Mutating a minibinder against a Mur ligase C-terminal domain

The target was a Mur ligase C-terminal domain-containing protein from a Hydrogenedentes bacterium, and the sequence used may be just one domain of it. Mur ligases are known for assembling precursors of the bacterial cell wall.

Target sequence: MRFRVLRVGPLHVFDDSYNANPASMAAALEALALRAQGGRRIAALGAMLELGEETSAWHRQTGETAARHGVTHLFARGPNARDMIEGARAAGVPHAECIEEHDAIARAVRDVAGPGDSLLVKGSRGMRMERVIECLRALYGEST

Starting minibinder, 67 residues: DEEIEARRFSLRELHAEYNFNFKMRLRRIAKSEDREEAPEDARELAEENAENAREMFELVERIVRHQ

Structure prediction before any mutation:
């Protein structure tokens, strides 16, 4: 199973960190919106790799999709993360930021997280986004 | 319940991901300047799609067996 639902601190974490492309990103962001429980919708997204000539446009579109599904905080890493953040900001995501290090993303998430908030974690295999979840668990004093 | 819905979502997401990859491969084959390679590239794409279908079936079987 790729998609898992976890609890980490106050967060409902949707662990979808194995891999990503534009279609699975869109599906995951929709699922975040449908399964959110009244709190904020937070996304920690790694770049999508191996997309060819349209890479910048696909990343921008993903950021726009996050906005359409009510993401309020988007933290992106990897190649073309800037394109994703630009698309998100242009479409109305209030807090969108490029953060390269997994532990720094986890700290940024911890700093905004409250009860009932939901977190999607996803990116291409090479972005190793599962490490964000590992770091986040460590910050809350929970076993990995 | 949560676990069943997560598994069903995983299936839909995987289908979306594989369908995207198929469309991208097909588009690249259609744009290729190497006309001698196009029939072999198309055959390889068909084989990849069949393999993906088998993986999807195995996931469906696990979902059904654990309901």
């Amino acid at each position: 199973m790729r998609f898992r639902v976890l609890r980490v601190g106050p967060l409902h974490v949707f662990d979808d960190s194995y891999n990503a492309n534009p279609a699975s990103m869109a599906a995951a962001l929709e699922a975040l919106a449908l399964r959110a429980q009244g709190g904020r919708r937070i996304a920690a997204l790694g770049a999508m790799l191996e997309l060819g000539e349209e890479t910048s446009a696909w990343h921008r579109q993903t950021g726009e999709t996050a906005a359409r599904h009510g993401v309020t905080h988007l933290f992106a890493r990897g190649p073309n993360a800037r394109d994703m953040i630009e698309g998100a900001r242009a479409a109305g995501v209030p807090h969108a930021e490029c953060i390269e290090e997994h532990d720094a993303i986890a700290r940024a998430v911890r700093d905004v997280a409250g009860p009932g908030d939901s977190l999607l974690v996803k990116g291409s295999r090479g972005m190793r986004m599962e490490r964000v979840i590992e770091c986040l668990r460590a910050l809350y004093g929970e076993s990995t | 319940d949560e676990e069943i819905e997560a598994r069903r979502f995983s299936l839909r997401e995987l289908h979306a991901e594989y369908n995207f990859n198929f469309k991208m491969r097909l588009r690249r084959i259609a744009k290729s300047e190497d006309r001698e390679e196009a029939p072999e590239d198309a055959r390889e794409l068909a084989e990849e799609n069949a393999e993906n279908a088998r993986e999807m079936f195995e996931l469906v079987e696990r979902i059904v067996r654990h309901q």

The site centred on a target helix beginning near Pro22 and on the loop leading into it, with Phe3 toward one end and Leu51 and Trp58 toward the other. The binder laid its first helix along this surface. Its Phe9 rested against the target's Phe3, Ala27, Ala28 and Ala31, and its Phe20 against the target's Asn21, Pro22, Ala23, Leu51 and Trp58. Between them lay the binder's Glu13, Ala16 and Glu17.

However plausible they seem, all structures and binding effects here were computed, not measured. Mutations always refer to the binder, and each variant was made from and compared with the best design so far, called the current lead.

1. Relative to the starting design, L14H was predicted to leave the association with the target unaltered. Position 14 lay in the first helix, and neither leucine nor histidine made a lasting contact with the target, so the extra polarity probably had nothing to act on. The starting design remained the lead.

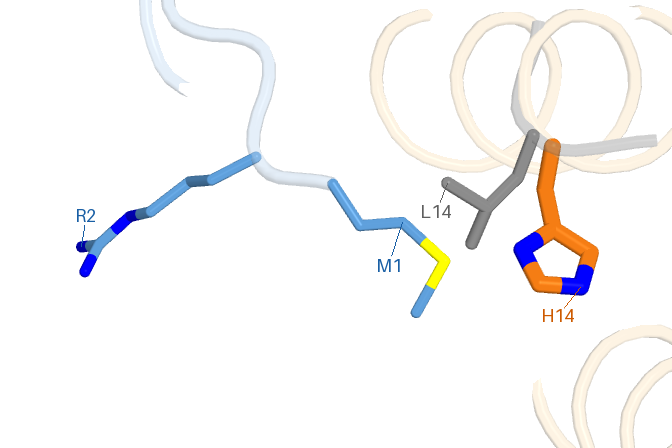
L14H near the target's Met1 and Arg2, with the old side chain in gray, the new one in orange and target residues in blue. Each close-up shows one of several predicted models, with close polar atoms joined by dashes; the text follows the consensus of the predictions, so the two can differ.

2. Owing to A6T, the modelled complex strengthened. Early in the first helix, the binder's Ala6 had only grazed the target's Phe3. Threonine settled against that ring and formed a hydrogen bond with the target's Arg35. With both a methyl and a hydroxyl, it seems well suited to a spot between an aromatic and a charged neighbour. Although a salt bridge from the binder's Arg27 to the target's Glu54 disappeared, this variant became the lead.

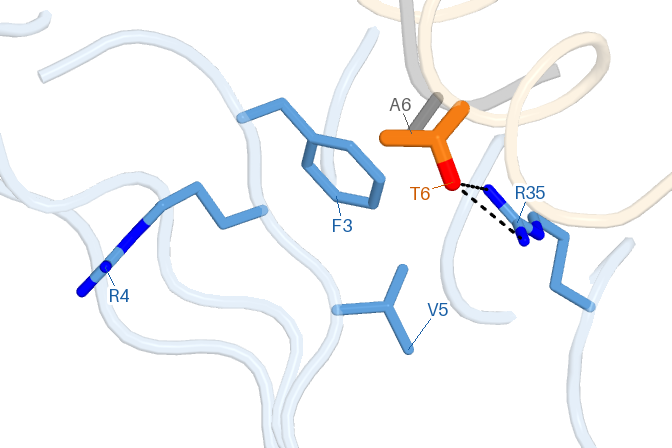
A6T beside the target's Phe3, Arg4, Val5 and Arg35.

3. Judged against the current lead, the F9M variant's predicted hold on the target was far looser. The binder's Phe9 had covered the target's Phe3 and the alanines at 27, 28 and 31, whereas with methionine no reliable bound arrangement emerged. Small alanine side chains leave room for a broad, flat ring, which a flexible chain may replace poorly even though it is also hydrophobic. Phe9 was kept.

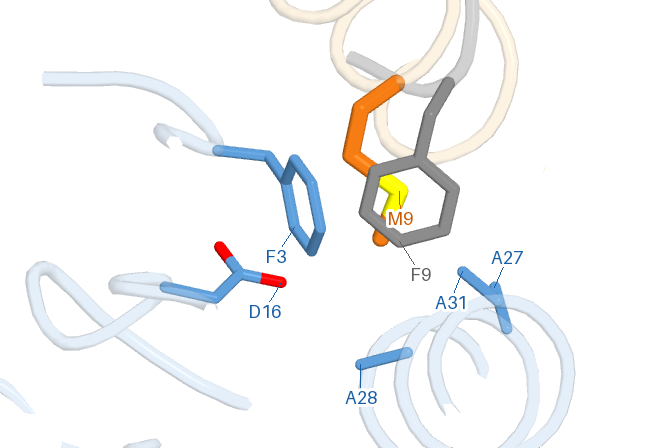
F9M with the target's Phe3, Asp16, Ala27, Ala28 and Ala31.

4. The variant carrying R25K and R28K was predicted to bind the target more tightly than the current lead. Both mutations lay in the first helix and preserved a positive charge. Neither position touched the target consistently before or after, so the contacts did not explain the gain. The two lysines went forward together in the new lead.

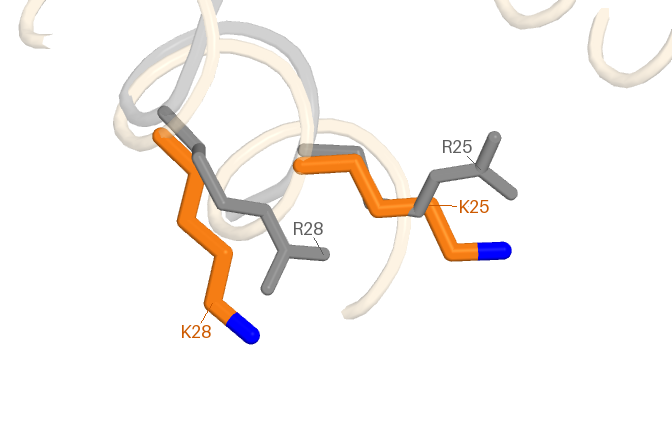
R25K and R28K, with no target residue close enough to be drawn.

5. Scoring A16H with F20L suggested much poorer binding to the target. The binder's Ala16 had sat against the target's Ala23, and its Phe20 had spanned the patch around the target's Pro22, Leu51 and Trp58. The variant could not be placed on the target with confidence. Histidine might have crowded a close approach, or leucine might have covered too little, but this pair could not tell the two apart. Neither was adopted.

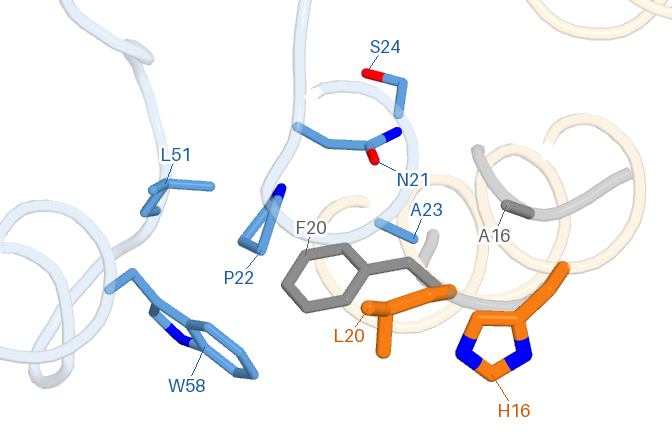
F20L and A16H near the target's Asn21, Pro22, Ala23, Ser24, Leu51 and Trp58.

6. Relative to the current lead, F20L alone greatly weakened the predicted association. Again there was no trustworthy model of the complex, so the leucine was enough to account for the previous result, and the effect of A16H remained unknown. Aromatic rings pair well with proline and tryptophan, and the smaller, branched leucine probably could not reproduce that fit on the target's Pro22 and Trp58. The lead retained Phe20.

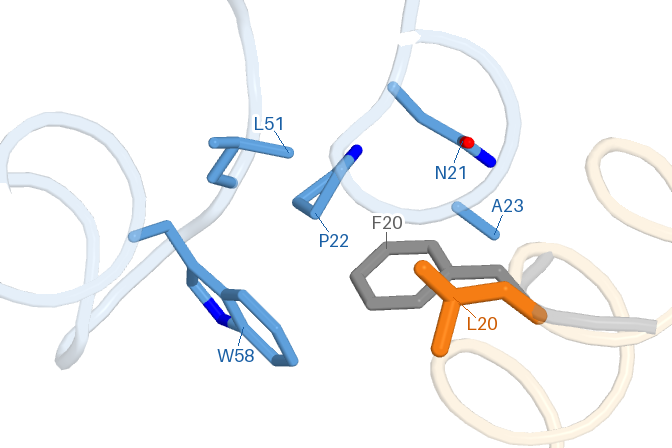
F20L facing the target's Asn21, Pro22, Ala23, Leu51 and Trp58.

7. With S10M and N21K together, the modelled complex weakened sharply. In the first helix, the binder's Ser10 had brushed the target's Phe3, while methionine lay against the target's Arg2. Lysine gave up the hydrogen bond between the binder's Asn21 and the target's Asn21 and found no steady partner. The binder's Phe9 also gained the target's Ala28 but lost Leu34 and Arg35, and the binder's Leu14 lost a contact it had by then acquired with the target's Arg2. This suggested that the helix had shifted, though neither mutation could be singled out. The lead was unchanged.

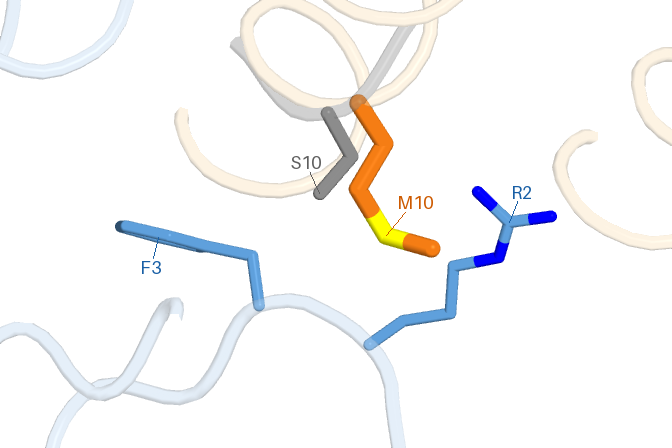
S10M beside the target's Arg2 and Phe3.

8. Against the current lead, the variant with L14I and F20S had a far looser predicted grip. The binder's Leu14 had leaned on the target's Arg2, and its Phe20 had covered the patch at Leu51 and Trp58, but the variant found no dependable position on the target. Given the F20L result, small, polar serine was the likelier cause, although the isoleucine was not tested separately. Both were discarded.

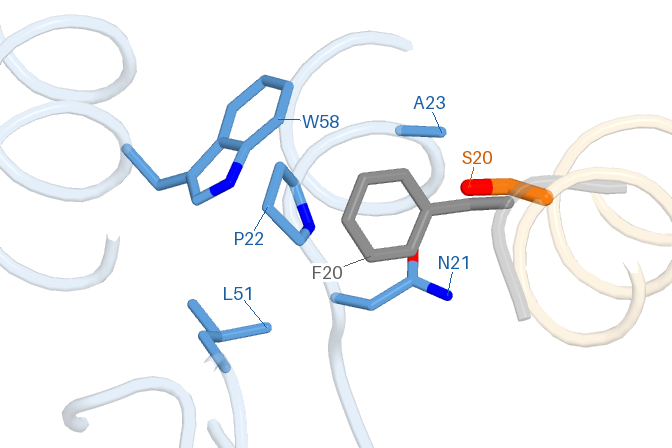
F20S, laid onto the earlier design's pose, with the target's Asn21, Pro22, Ala23, Leu51 and Trp58.

9. The R12M variant was expected to bind less tightly than the current lead. From the first helix, the binder's Arg12 had formed a salt bridge with the target's Glu30, whereas methionine made no lasting contact. The lost charge pair may have contributed, but one substitution could not show whether arginine was needed or methionine was simply a poor occupant. Arg12 stayed.

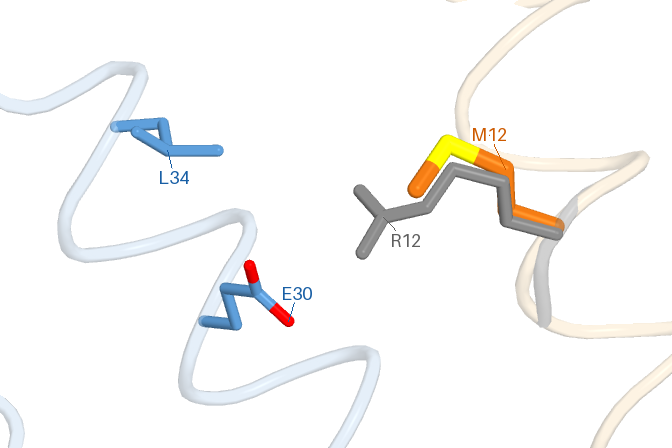
R12M near the target's Glu30 and Leu34.

10. Scoring E2Y, F20K and N21G together pointed to far poorer binding. In the lead, the binder's Glu2 lightly touched the target's Arg35, its Phe20 covered the hydrophobic patch, and its Asn21 hydrogen-bonded to the target's Asn21. No credible complex was obtained for the variant. A charged lysine would suit that patch poorly and glycine tends to loosen helices, but the blame could not be divided among the three. None was carried forward.

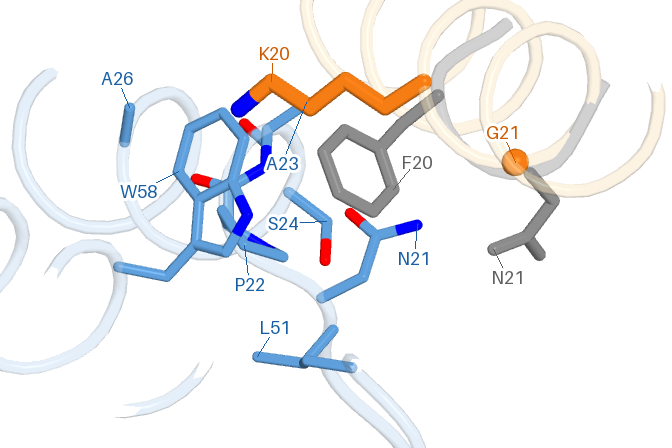
F20K and N21G, laid onto the earlier design's pose, near the target's Asn21, Pro22, Ala23, Leu51 and Trp58.

11. Relative to the current lead, E13I strengthened the predicted association. In the middle of the binding face, the binder's Glu13 had touched the target's Ser24 and formed a salt bridge with Lys122, but it also sat close to the like charge of the target's Asp16. Isoleucine nestled against the target's Phe3, Asp16, Ser24, Ala27 and Ala28, and the binder's Thr6 additionally reached the target's Val5. Removing the repulsion and filling a largely nonpolar space apparently outweighed the salt bridge. This variant became the lead.

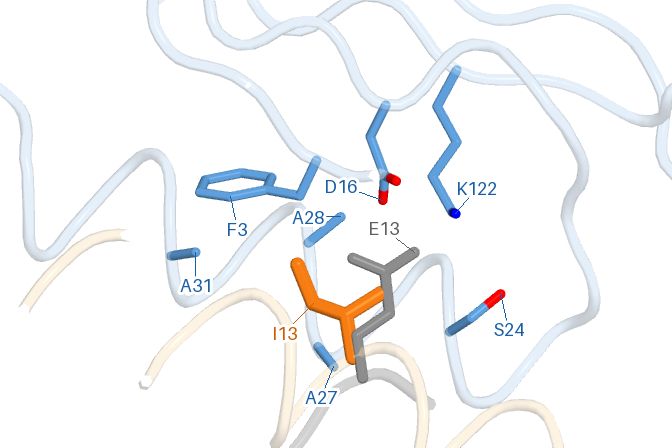
E13I among the target's Phe3, Asp16, Ser24, Ala27, Ala28, Ala31 and Lys122.

12. With S10K and N19P, the modelled complex held about as well as before. The binder's Ser10 had contacted the target's Phe3, and lysine extended this to Arg2. Position 19, also in the first helix, had no steady contact as either residue. Elsewhere, the binder's Glu17 paired with the target's Lys122 and its Met24 met the target's Leu51, while its Ile13 left the target's Ser24. Proline usually strains a helix and might have masked a benefit, but that was not established. The lead stood.

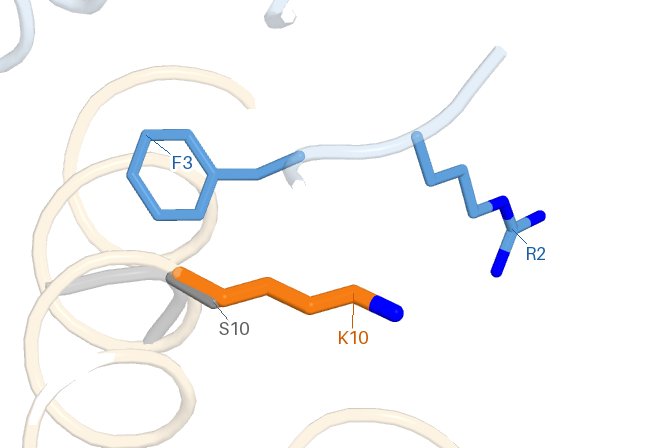
S10K next to the target's Arg2 and Phe3.

13. Judged against the current lead, the variant with S10K, P39A and M56L had a firmer predicted hold. Lysine again lay along the target's Arg2 and Phe3, presumably using the nonpolar stem of its side chain, while the binder's Thr6 lost touch with the target's Val5. Positions 39 and 56, in the second helix, made no steady target contact before or after. Alanine favors a helix more than proline does and may have steadied the fold, but no mutation was isolated. All three entered the new lead.

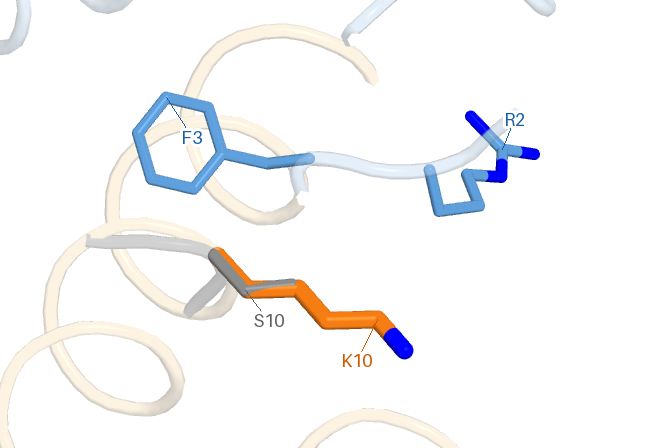
S10K with the target's Arg2 and Phe3.

14. The N21D variant was predicted to bind about as tightly as the current lead. Aspartate at the binder's position 21 preserved the hydrogen bond to the target's Asn21. The two side chains are similar in size and can both accept a hydrogen bond, which probably made the new charge tolerable. The lead kept its asparagine.

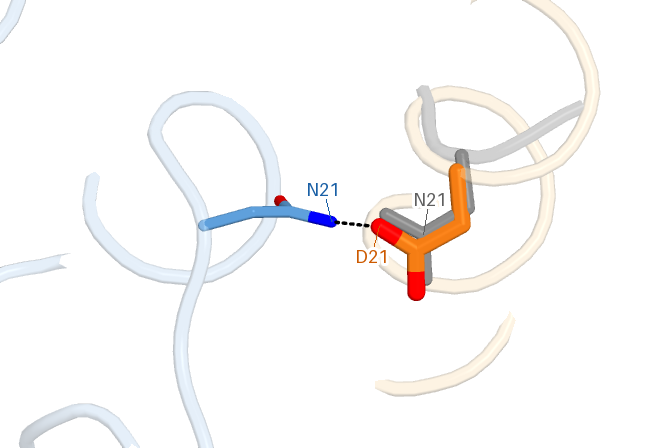
N21D opposite the target's Asn21.

15. Scoring R12A, N21D and V60A together suggested essentially unchanged binding. The binder's Ala12 lost the salt bridge to the target's Glu30 and only skimmed the target's Ala27. Its Asp21 kept the hydrogen bond, and position 60, in the second helix, had no steady target contact as either residue. The salt bridge was thus dispensable in this combination, so its loss may not fully explain R12M. Alanine may have suited the helix better, or the other mutations may have compensated. The lead did not change.

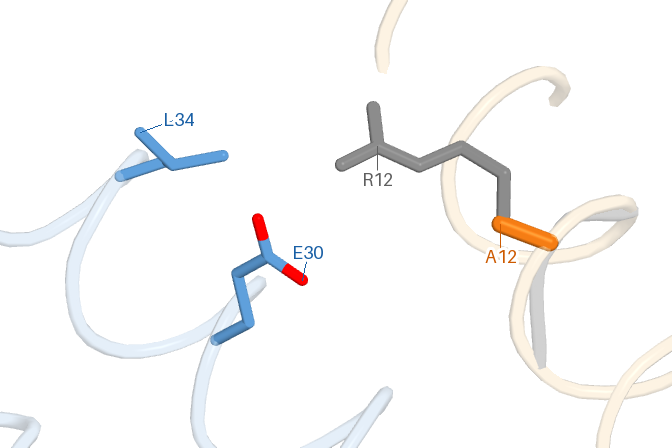
R12A near the target's Glu30 and Leu34.

16. Relative to the current lead, F57A made no real difference to the predicted association. Neither phenylalanine nor alanine at this second-helix position engaged the target consistently, which probably explained why so large a truncation was tolerated. The result said little about the stability of the binder alone, and the mutation was not kept.

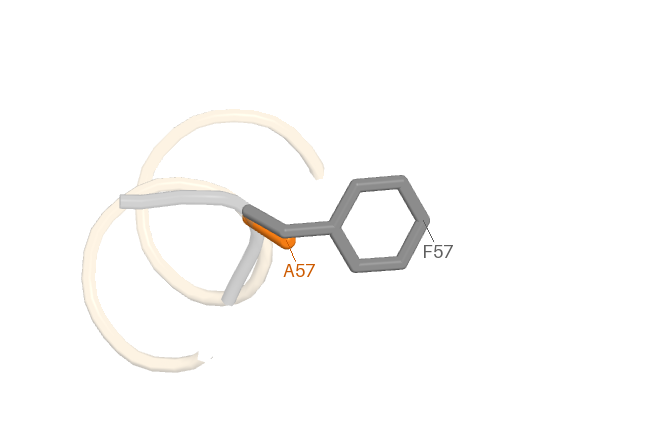
F57A, with no target residue near enough to be drawn.

17. Owing to F20A, the modelled complex weakened severely. The binder's ring had reached the target's Asn21, Pro22, Ala23, Leu51 and Trp58, and without it no convincing binding mode was found. A lone methyl presumably left most of that surface uncovered. As with leucine, staying nonpolar was not enough, and Phe20 remained.

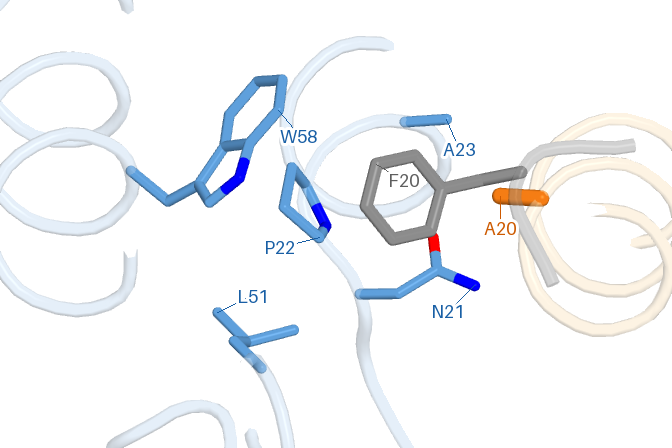
F20A facing the target's Asn21, Pro22, Ala23, Leu51 and Trp58.

18. Compared with the current lead, the variant with F9Y, L14F and E17I had a much looser predicted hold. The binder's Phe9 had rested on the target's Phe3, Ala31, Leu34 and Arg35, and its Leu14 on Arg2. Its Glu17 had formed a salt bridge with the target's Arg2 and hydrogen bonds with Ser24 and, through backbone, Asn21. The variant yielded no reliable placement. A buried tyrosine hydroxyl, added bulk at position 14 or the loss of glutamate's polar bonds could each have been responsible. All three were dropped.

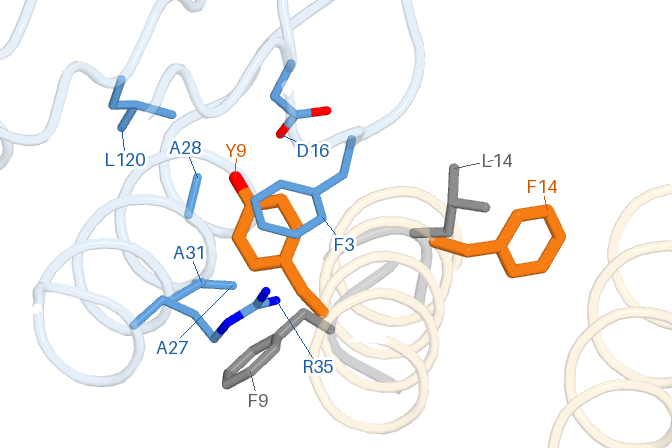
F9Y and L14F, laid onto the earlier design's pose, with the target's Phe3, Asp16, Ala27, Ala28, Ala31 and Arg35.

The best design overall was variant 13, which carried A6T, S10K, E13I, R25K, R28K, P39A and M56L. It was predicted to bind far better than the starting design, and its interface was modelled with confidence.

Final sequence: DEEIETRRFKLRILHAEYNFNFKMKLRKIAKSEDREEAAEDARELAEENAENARELFELVERIVRHQ

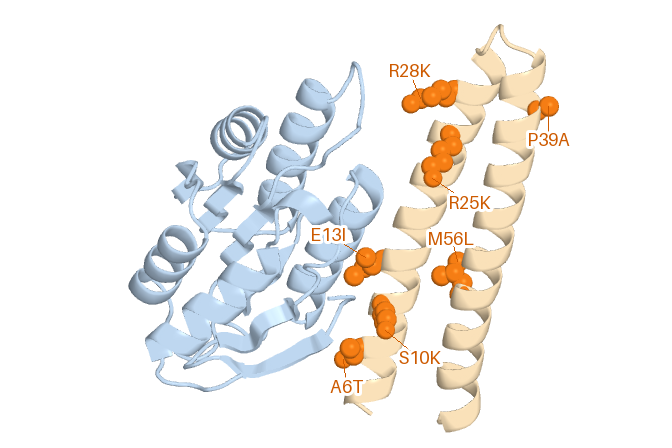
The whole final complex, with the target in pale blue, the binder in pale orange and side chains that differ from the start as orange spheres.

For this target, the predictions favored one binding helix anchored by two phenylalanines. The binder's Phe9 covered the target's Phe3, Ala31, Leu34 and Arg35, and its Phe20 covered the patch around Pro22, Leu51 and Trp58. Between them, position 13 did better with hydrophobic isoleucine than with an acid beside the target's Asp16. At position 6, threonine offered both contact with the target's Phe3 and a hydrogen bond to Arg35.

Polar residues supported this core. The binder's Glu2, Arg12 and Glu17 paired with the target's Arg35, Glu30 and Arg2, respectively, though the Arg12 bridge was not always needed. Position 21 accepted asparagine or aspartate as a partner for the target's Asn21. Lys10 and the mutations away from the interface helped only as members of groups, so their individual value remained uncertain.

Above all, the predictions argued against replacing either phenylalanine, even with another nonpolar residue. They also disfavored methionine at position 12 and the pairing of Met10 with Lys21.